# Side-chain replacements in a minibinder against LYR motif-containing protein 2

## The starting design and its pose

The starting design is a 94-residue minibinder that lays its second helix against a largely helical site on LYR motif-containing protein 2 from Chlamydomonadales. All structures and outcomes here are computed, not measured, so a design that scores above another has a better predicted interface.

Target sequence: MPASPAQGLRHFIYRSQVLSVYRQFVRASRSLGNGPQRAELVREVRANFDAQKQVADLQAIKFHLSEARKRLEQLQNMLGLQR

Starting binder sequence: NILEELKKEAEKLREKINILKEMIKAAKKELKALKKIVKILEKAAKESGDPKIKKALKEAKYRKQNAESNLRFLKTLKRILQHRLKEVEEKIAS

A model of the two together, with the target as the first chain:
Amino acid sequence: MPASPAQGLRHFIYRSQVLSVYRQFVRASRSLGNGPQRAELVREVRANFDAQKQVADLQAIKFHLSEARKRLEQLQNMLGLQR
Amino acid sequence: NILEELKKEAEKLREKINILKEMIKAAKKELKALKKIVKILEKAAKESGDPKIKKALKEAKYRKQNAESNLRFLKTLKRILQHRLKEVEEKIAS
């Protein structure tokens, strides 16, 4: 059980943001075309997302979200060669 | 000039690949350090029931898992750019 309603709301908000970052990864990866490299990238990102689903600790979820955002930025920077 | 544009693209890709090589080197070093920290904390946790040590071990394992994932991610990005560079180089040669 969450320690308070406010803490439960924070877990929900952070998990929603993690999912949003995952969706942004998949969307950005479409610019790679339909090939094995895109498939490998999406598989890797999904595996990391799935591994983090069982994490209940709020600080660990915040850490994961921060790291996921950094990786999305890295992907977007590398894809900037196309934009 | 199409050929000049292709050569500029290849050079940019080479620069990005070099950046990724350096990031991978740093990521490997970080992962190596985290593996050592986890081993030390695992030994300490076996010798002590101290909840502070168990909490530190749990946190170190999270960071190690992230470092492993980050290394795989960076290697994948490098492979993607290497593939694109090969394609551009083939166009230059043709």

Along helix 2, binder Y62 rests on target V55 and A60, while binder N66 and S69 hydrogen-bond to target E67, R71 and N48 between them. Binder F73, L77, I80 and L81 meet a hydrophobic stretch of the target formed by F25, L32, L41, L75 and M78. Binder R72 and R79 make salt bridges with target E44 and E40, respectively. From helix 1, binder K16 and L20 lie against target M78.

Each round makes one replacement in the binder and compares the result with the parent sequence, the best design up to that point.

## Helix 2 and the N-terminus

Round 1 introduces R63W in helix 2, which scores below the parent sequence. The arginine only grazes target F63, and the tryptophan keeps no stable contact with the target at all. An aromatic pairing with F63 might seem plausible, but none appears. The loss of so light a contact does not fully explain the decline, and R63 stays.

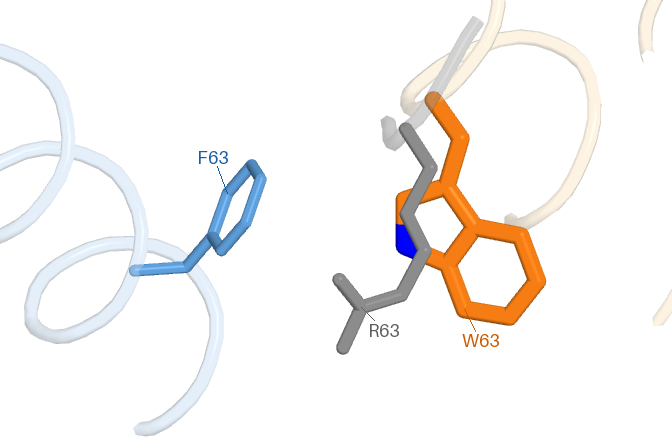
R63W beside target F63, with the old side chain in gray, the new one in orange and the target residue in blue. Throughout, dashed lines are the polar contacts of just the one model drawn; the discussion ignores those that don't recur across predictions.

In round 2, E90A scores level with the parent sequence. Near the far end of helix 2, neither the glutamate nor the alanine engages the target. Alanine generally suits a helix, but that brings no evident advantage here, and E90 is retained.

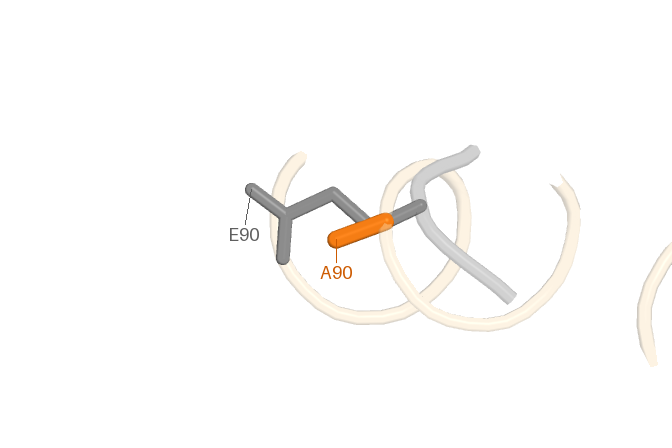
E90A, with no target residue near enough to be drawn.

N1H, in round 3, also leaves the score about where it was. The binder's first residue sits in a loop and has no lasting target contact as either asparagine or histidine. The replacement is not kept.

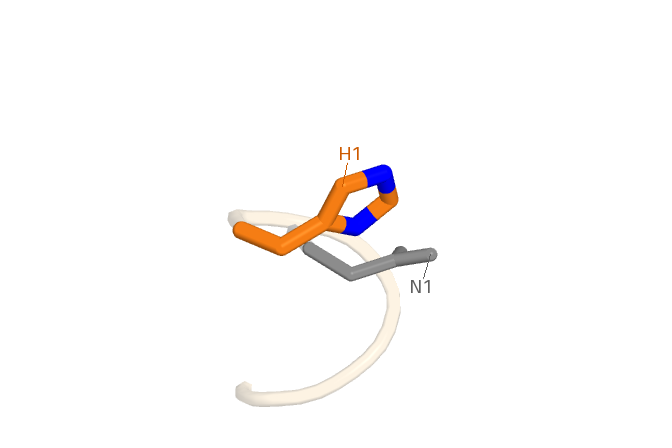
N1H, with the old binder laid onto the new pose and no target residue close enough to draw.

Round 4 tests Y62V, and the variant scores above the parent sequence. The tyrosine in helix 2 lies against target V55 and A60, whereas the valine settles against target F63. A compact hydrophobic side chain may fit beside that ring more comfortably than a bulky phenol does. Y62V is carried forward.

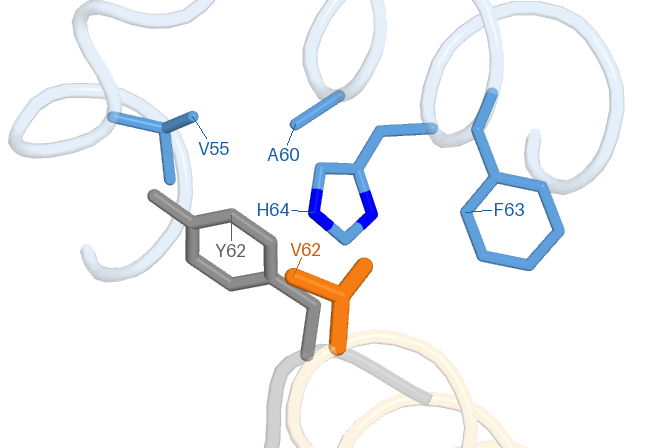
Y62V among target V55, A60, F63 and H64.

## Charged positions along helix 2

With R79L, the design in round 5 scores below the parent sequence. The arginine forms a salt bridge with target E40, while the leucine finds no steady partner. Binder H83 also loses its packing against target Q37. Binder S69 gains a hydrogen bond to target E44 and binder F73 reaches target Q74, but these apparently do not make up for the missing charge pair. R79 stays.

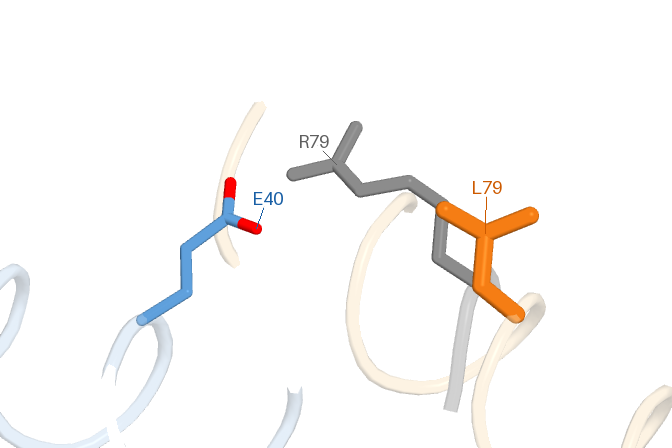
R79L next to target E40.

Round 6 makes the replacement E59D, which scores about the same as the parent sequence. It shortens the side chain and preserves its negative charge. Neither acid holds a contact with the target, so the interface has little to gain or lose, and E59 remains.

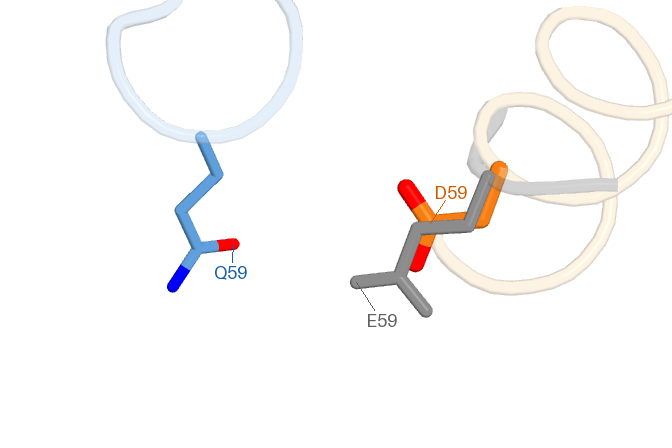
E59D near target Q59.

R84L follows in round 7 and scores above the parent sequence. The arginine brushes target S31, L32 and L79, and the leucine brushes only L32. Elsewhere, binder N66 loses a backbone hydrogen bond with target R71, binder S69 loses its hydrogen bond to the same residue, and binder R72 stops packing on target E44. The contacts therefore do not account for the gain, although removing a charge from beside hydrophobic target residues may help. R84L joins the parent sequence.

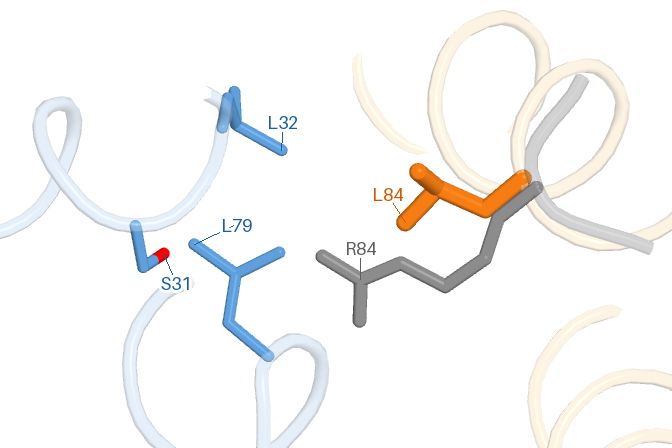
R84L with target S31, L32 and L79.

## The middle of the site and the patch around target L32

In round 8, S69N scores on a par with the parent sequence. The serine, midway along the binding face of helix 2, hydrogen-bonds to target N48; the asparagine packs against it instead. Binder K58 gains packing and a salt bridge with target D57, and binder V62 reaches target A60. Exchanging one small polar residue for another thus rearranges contacts without a net benefit, and the parent sequence is unchanged.

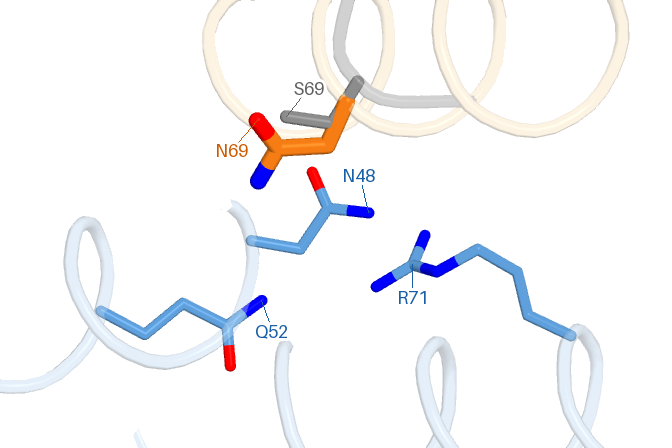
S69N facing target N48, Q52 and R71.

Round 9 places M23W in helix 1, with no appreciable change in score. The methionine lies against target Q74, and the larger tryptophan covers both Q74 and M78. The ring is accommodated, but the added contact brings no predicted advantage, so M23 is retained.

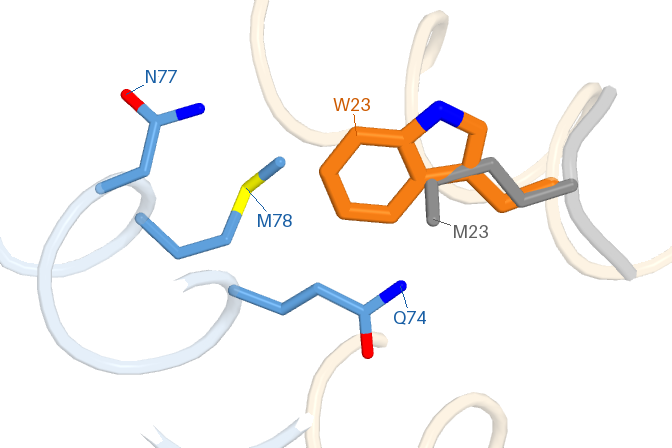
M23W alongside target Q74, N77 and M78.

F73I, in round 10, scores far below the parent sequence. The phenylalanine packs against target F25 and R71. The isoleucine keeps R71 and touches target L41 and V45, but no longer reaches F25. Binder T76 gains contact with target L41, while binder L81 loses target M78. Both side chains are hydrophobic, so the large drop suggests that shape matters: a long, flat ring can meet F25 in a way that a short, branched chain cannot. F73 stays.

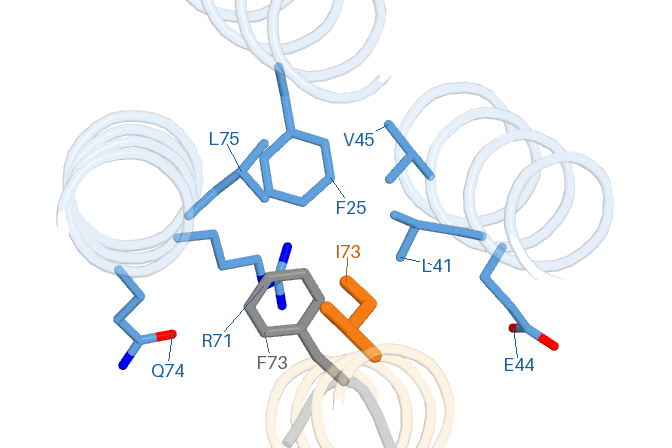
F73I surrounded by target F25, L41, E44, V45, R71, Q74 and L75.

In round 11, the L84F variant scores much like the parent sequence. Where the leucine only skims target L32, the phenylalanine packs against both L32 and Q37. The fuller contact yields no gain, which fits the idea that shedding the arginine matters more here than the size of its hydrophobic successor. L84 is kept.

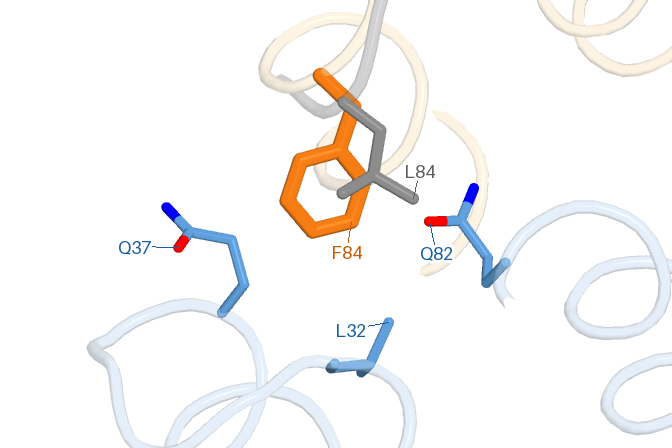
L84F near target L32, Q37 and Q82.

Round 12 introduces S69I, which scores above the parent sequence. The serine's hydrogen bond to target N48 gives way to isoleucine packing against target N48, Q52 and R71, and binder V62 gains contact with target A60. These three neighbors of I69 are polar, but their side chains also offer carbon surface. Asparagine packed only on N48 and gave no benefit, so the gain plausibly comes from a nonpolar side chain that spans the group. S69I is carried forward.

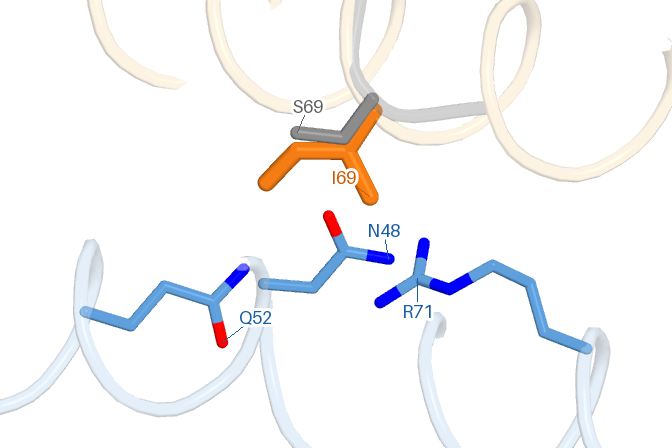
S69I with target N48, Q52 and R71.

Round 13 applies L84F to the parent sequence that now contains I69, and the two score about equally. The phenylalanine again turns a glancing contact with target L32 into packing, although this time it does not engage Q37, and binder I80 loses target L41. In both backgrounds, the ring offers no predicted advantage over leucine, which remains in place.

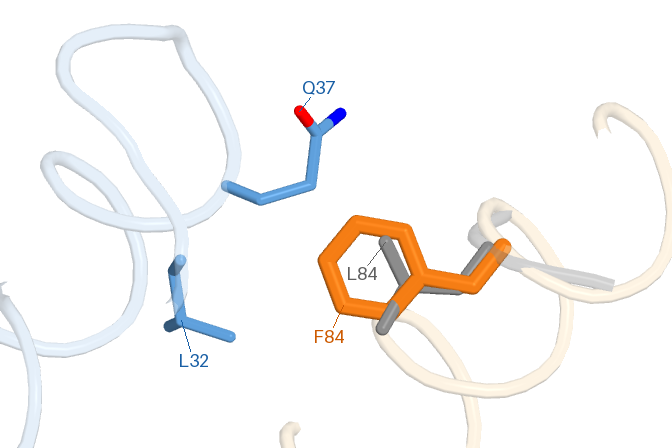
L84F beside target L32 and Q37.

## Helix 1 and the flanks of helix 2

K58L, in round 14, makes no real difference to the score. The lysine in helix 2 rests against D57 in a target loop, and the leucine has no persistent contact. This peripheral interaction seems to contribute little, consistent with round 8, where a salt bridge between the same pair came without a gain. K58 is retained.

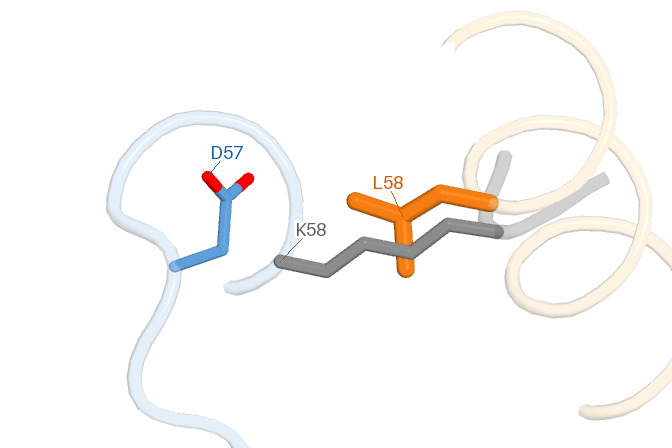
K58L next to target D57.

In round 15, K16L scores below the parent sequence. The lysine in helix 1 both packs on target M78 and hydrogen-bonds to its backbone; the leucine preserves only the packing. Binder V62 and Q65 gain contacts with target H64, but binder I69 loses target R71 and binder L81 loses target M78. The lysine's amino group may secure this end of the target helix, a role that leucine cannot fill. K16 stays.

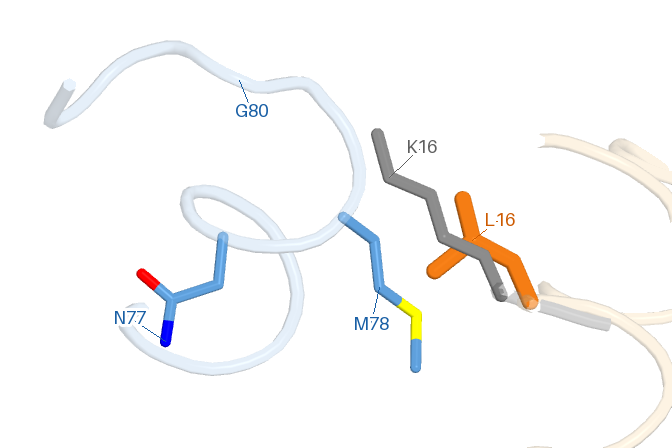
K16L with target N77, M78 and G80.

Round 16 tests M23H, which scores level with the parent sequence. The methionine's packing against target Q74 dwindles to a light touch with histidine. Since neither this reduced contact nor the broader one made by tryptophan shifts the outcome, the position appears tolerant. M23 remains.

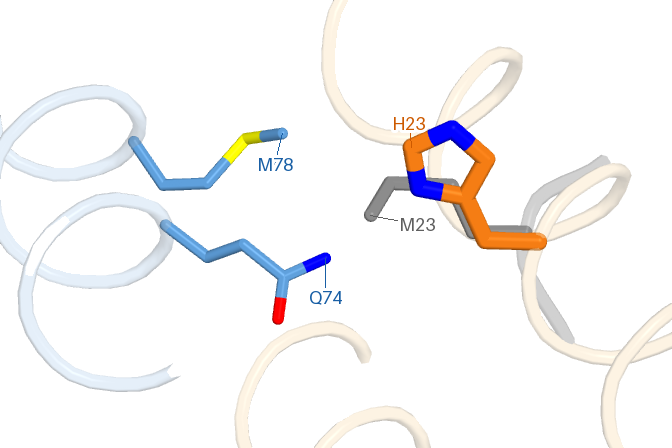
M23H near target Q74 and M78.

With R79K, the score in round 17 is essentially unchanged. The lysine maintains the arginine's salt bridge with target E40 and also packs against that residue. Set beside the decline with leucine, this suggests that the position needs a positive charge and that either basic residue can supply it. The parent sequence keeps R79.

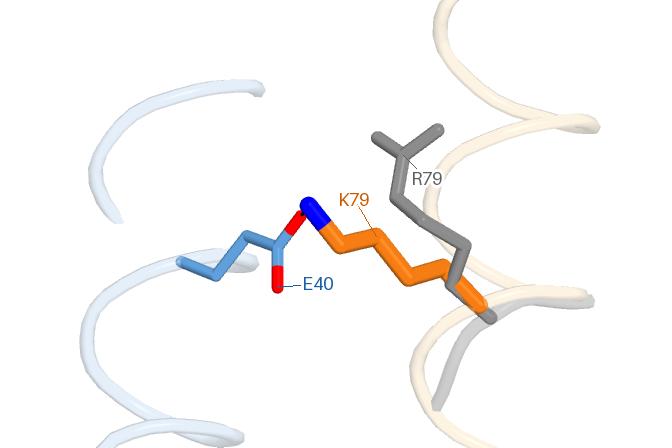
R79K facing target E40.

Q65K, in round 18, scores about even with the parent sequence. The glutamine in helix 2 grazes target A51 and H64, and the lysine grazes A51 and Q52, while binder R72 regains packing on target E44. The added charge finds no acidic partner, and the replacement is not adopted.

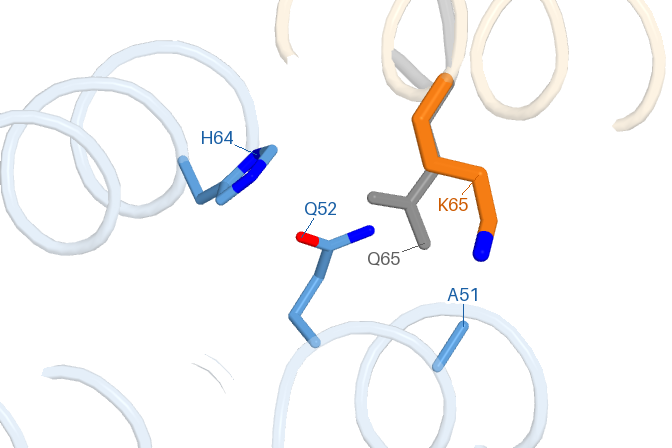
Q65K among target A51, Q52 and H64.

Round 19 makes I19M in helix 1, and the variant scores much the same as the parent sequence. Isoleucine and methionine each make only marginal contact with target M78. The longer, more flexible chain does not bring closer packing, so I19 stays.

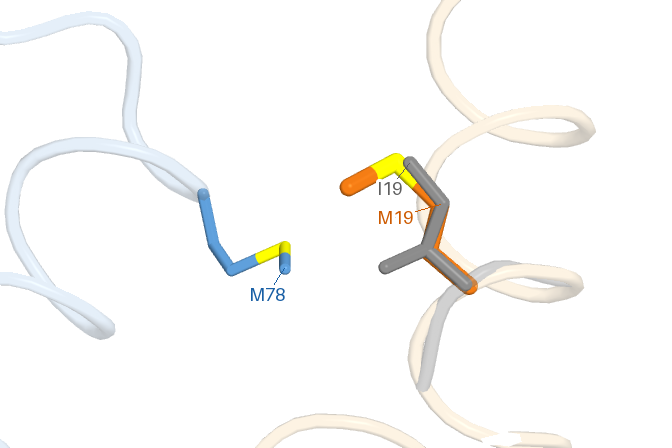
I19M beside target M78.

## The complex and the target's preferences

The best design combines Y62V, R84L and S69I. It scores far above the starting design, and its interface is predicted with confidence.

Final binder sequence: NILEELKKEAEKLREKINILKEMIKAAKKELKALKKIVKILEKAAKESGDPKIKKALKEAKVRKQNAEINLRFLKTLKRILQHLLKEVEEKIAS

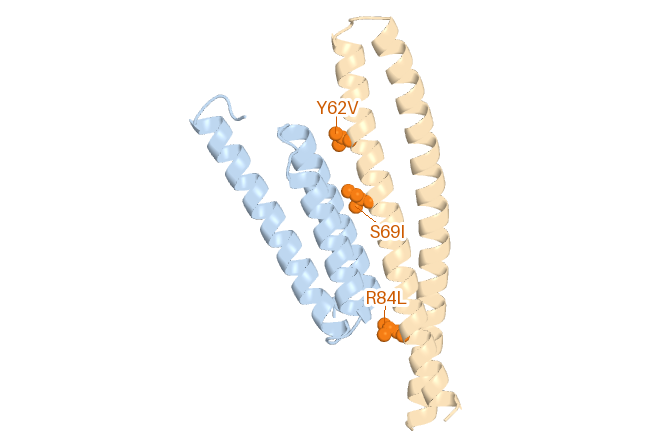
The whole final complex, with the target in pale blue, the binder in pale orange and the side chains that differ from the start as orange spheres.

The predictions favor a helix that presents well-fitted hydrophobic side chains along the site. Binder position 73 is the most sensitive of those tested, with phenylalanine against target F25 and R71 strongly preferred to isoleucine. Position 69 favors isoleucine over serine or asparagine against target N48, Q52 and R71. Position 62 favors compact valine over tyrosine beside target A60 and F63. At position 84, near target L32, leucine is preferred to arginine, and phenylalanine does about as well as leucine.

Specific polar contacts accompany this packing. The predictions favor arginine or lysine at binder position 79 opposite target E40, and lysine at position 16, where it can hydrogen-bond to the backbone of target M78. The final model also has binder N66 hydrogen-bonded to target E67 and R71, N70 to target R71 and H83 to target Q37, with R72 paired to target E44. Binder L20, T76, L77, I80 and L81 supply further packing. None of these additional positions is varied, so their individual importance is unknown.

The changes to avoid, by these predictions, are trading the ring at position 73 for a branched aliphatic chain, putting leucine in place of the basic residues at 16 or 79, and placing tryptophan at 63. The replacements tried at binder positions 1, 19, 23, 58, 59, 65 and 90 make little difference, and added contact alone is no reliable sign of stronger predicted binding.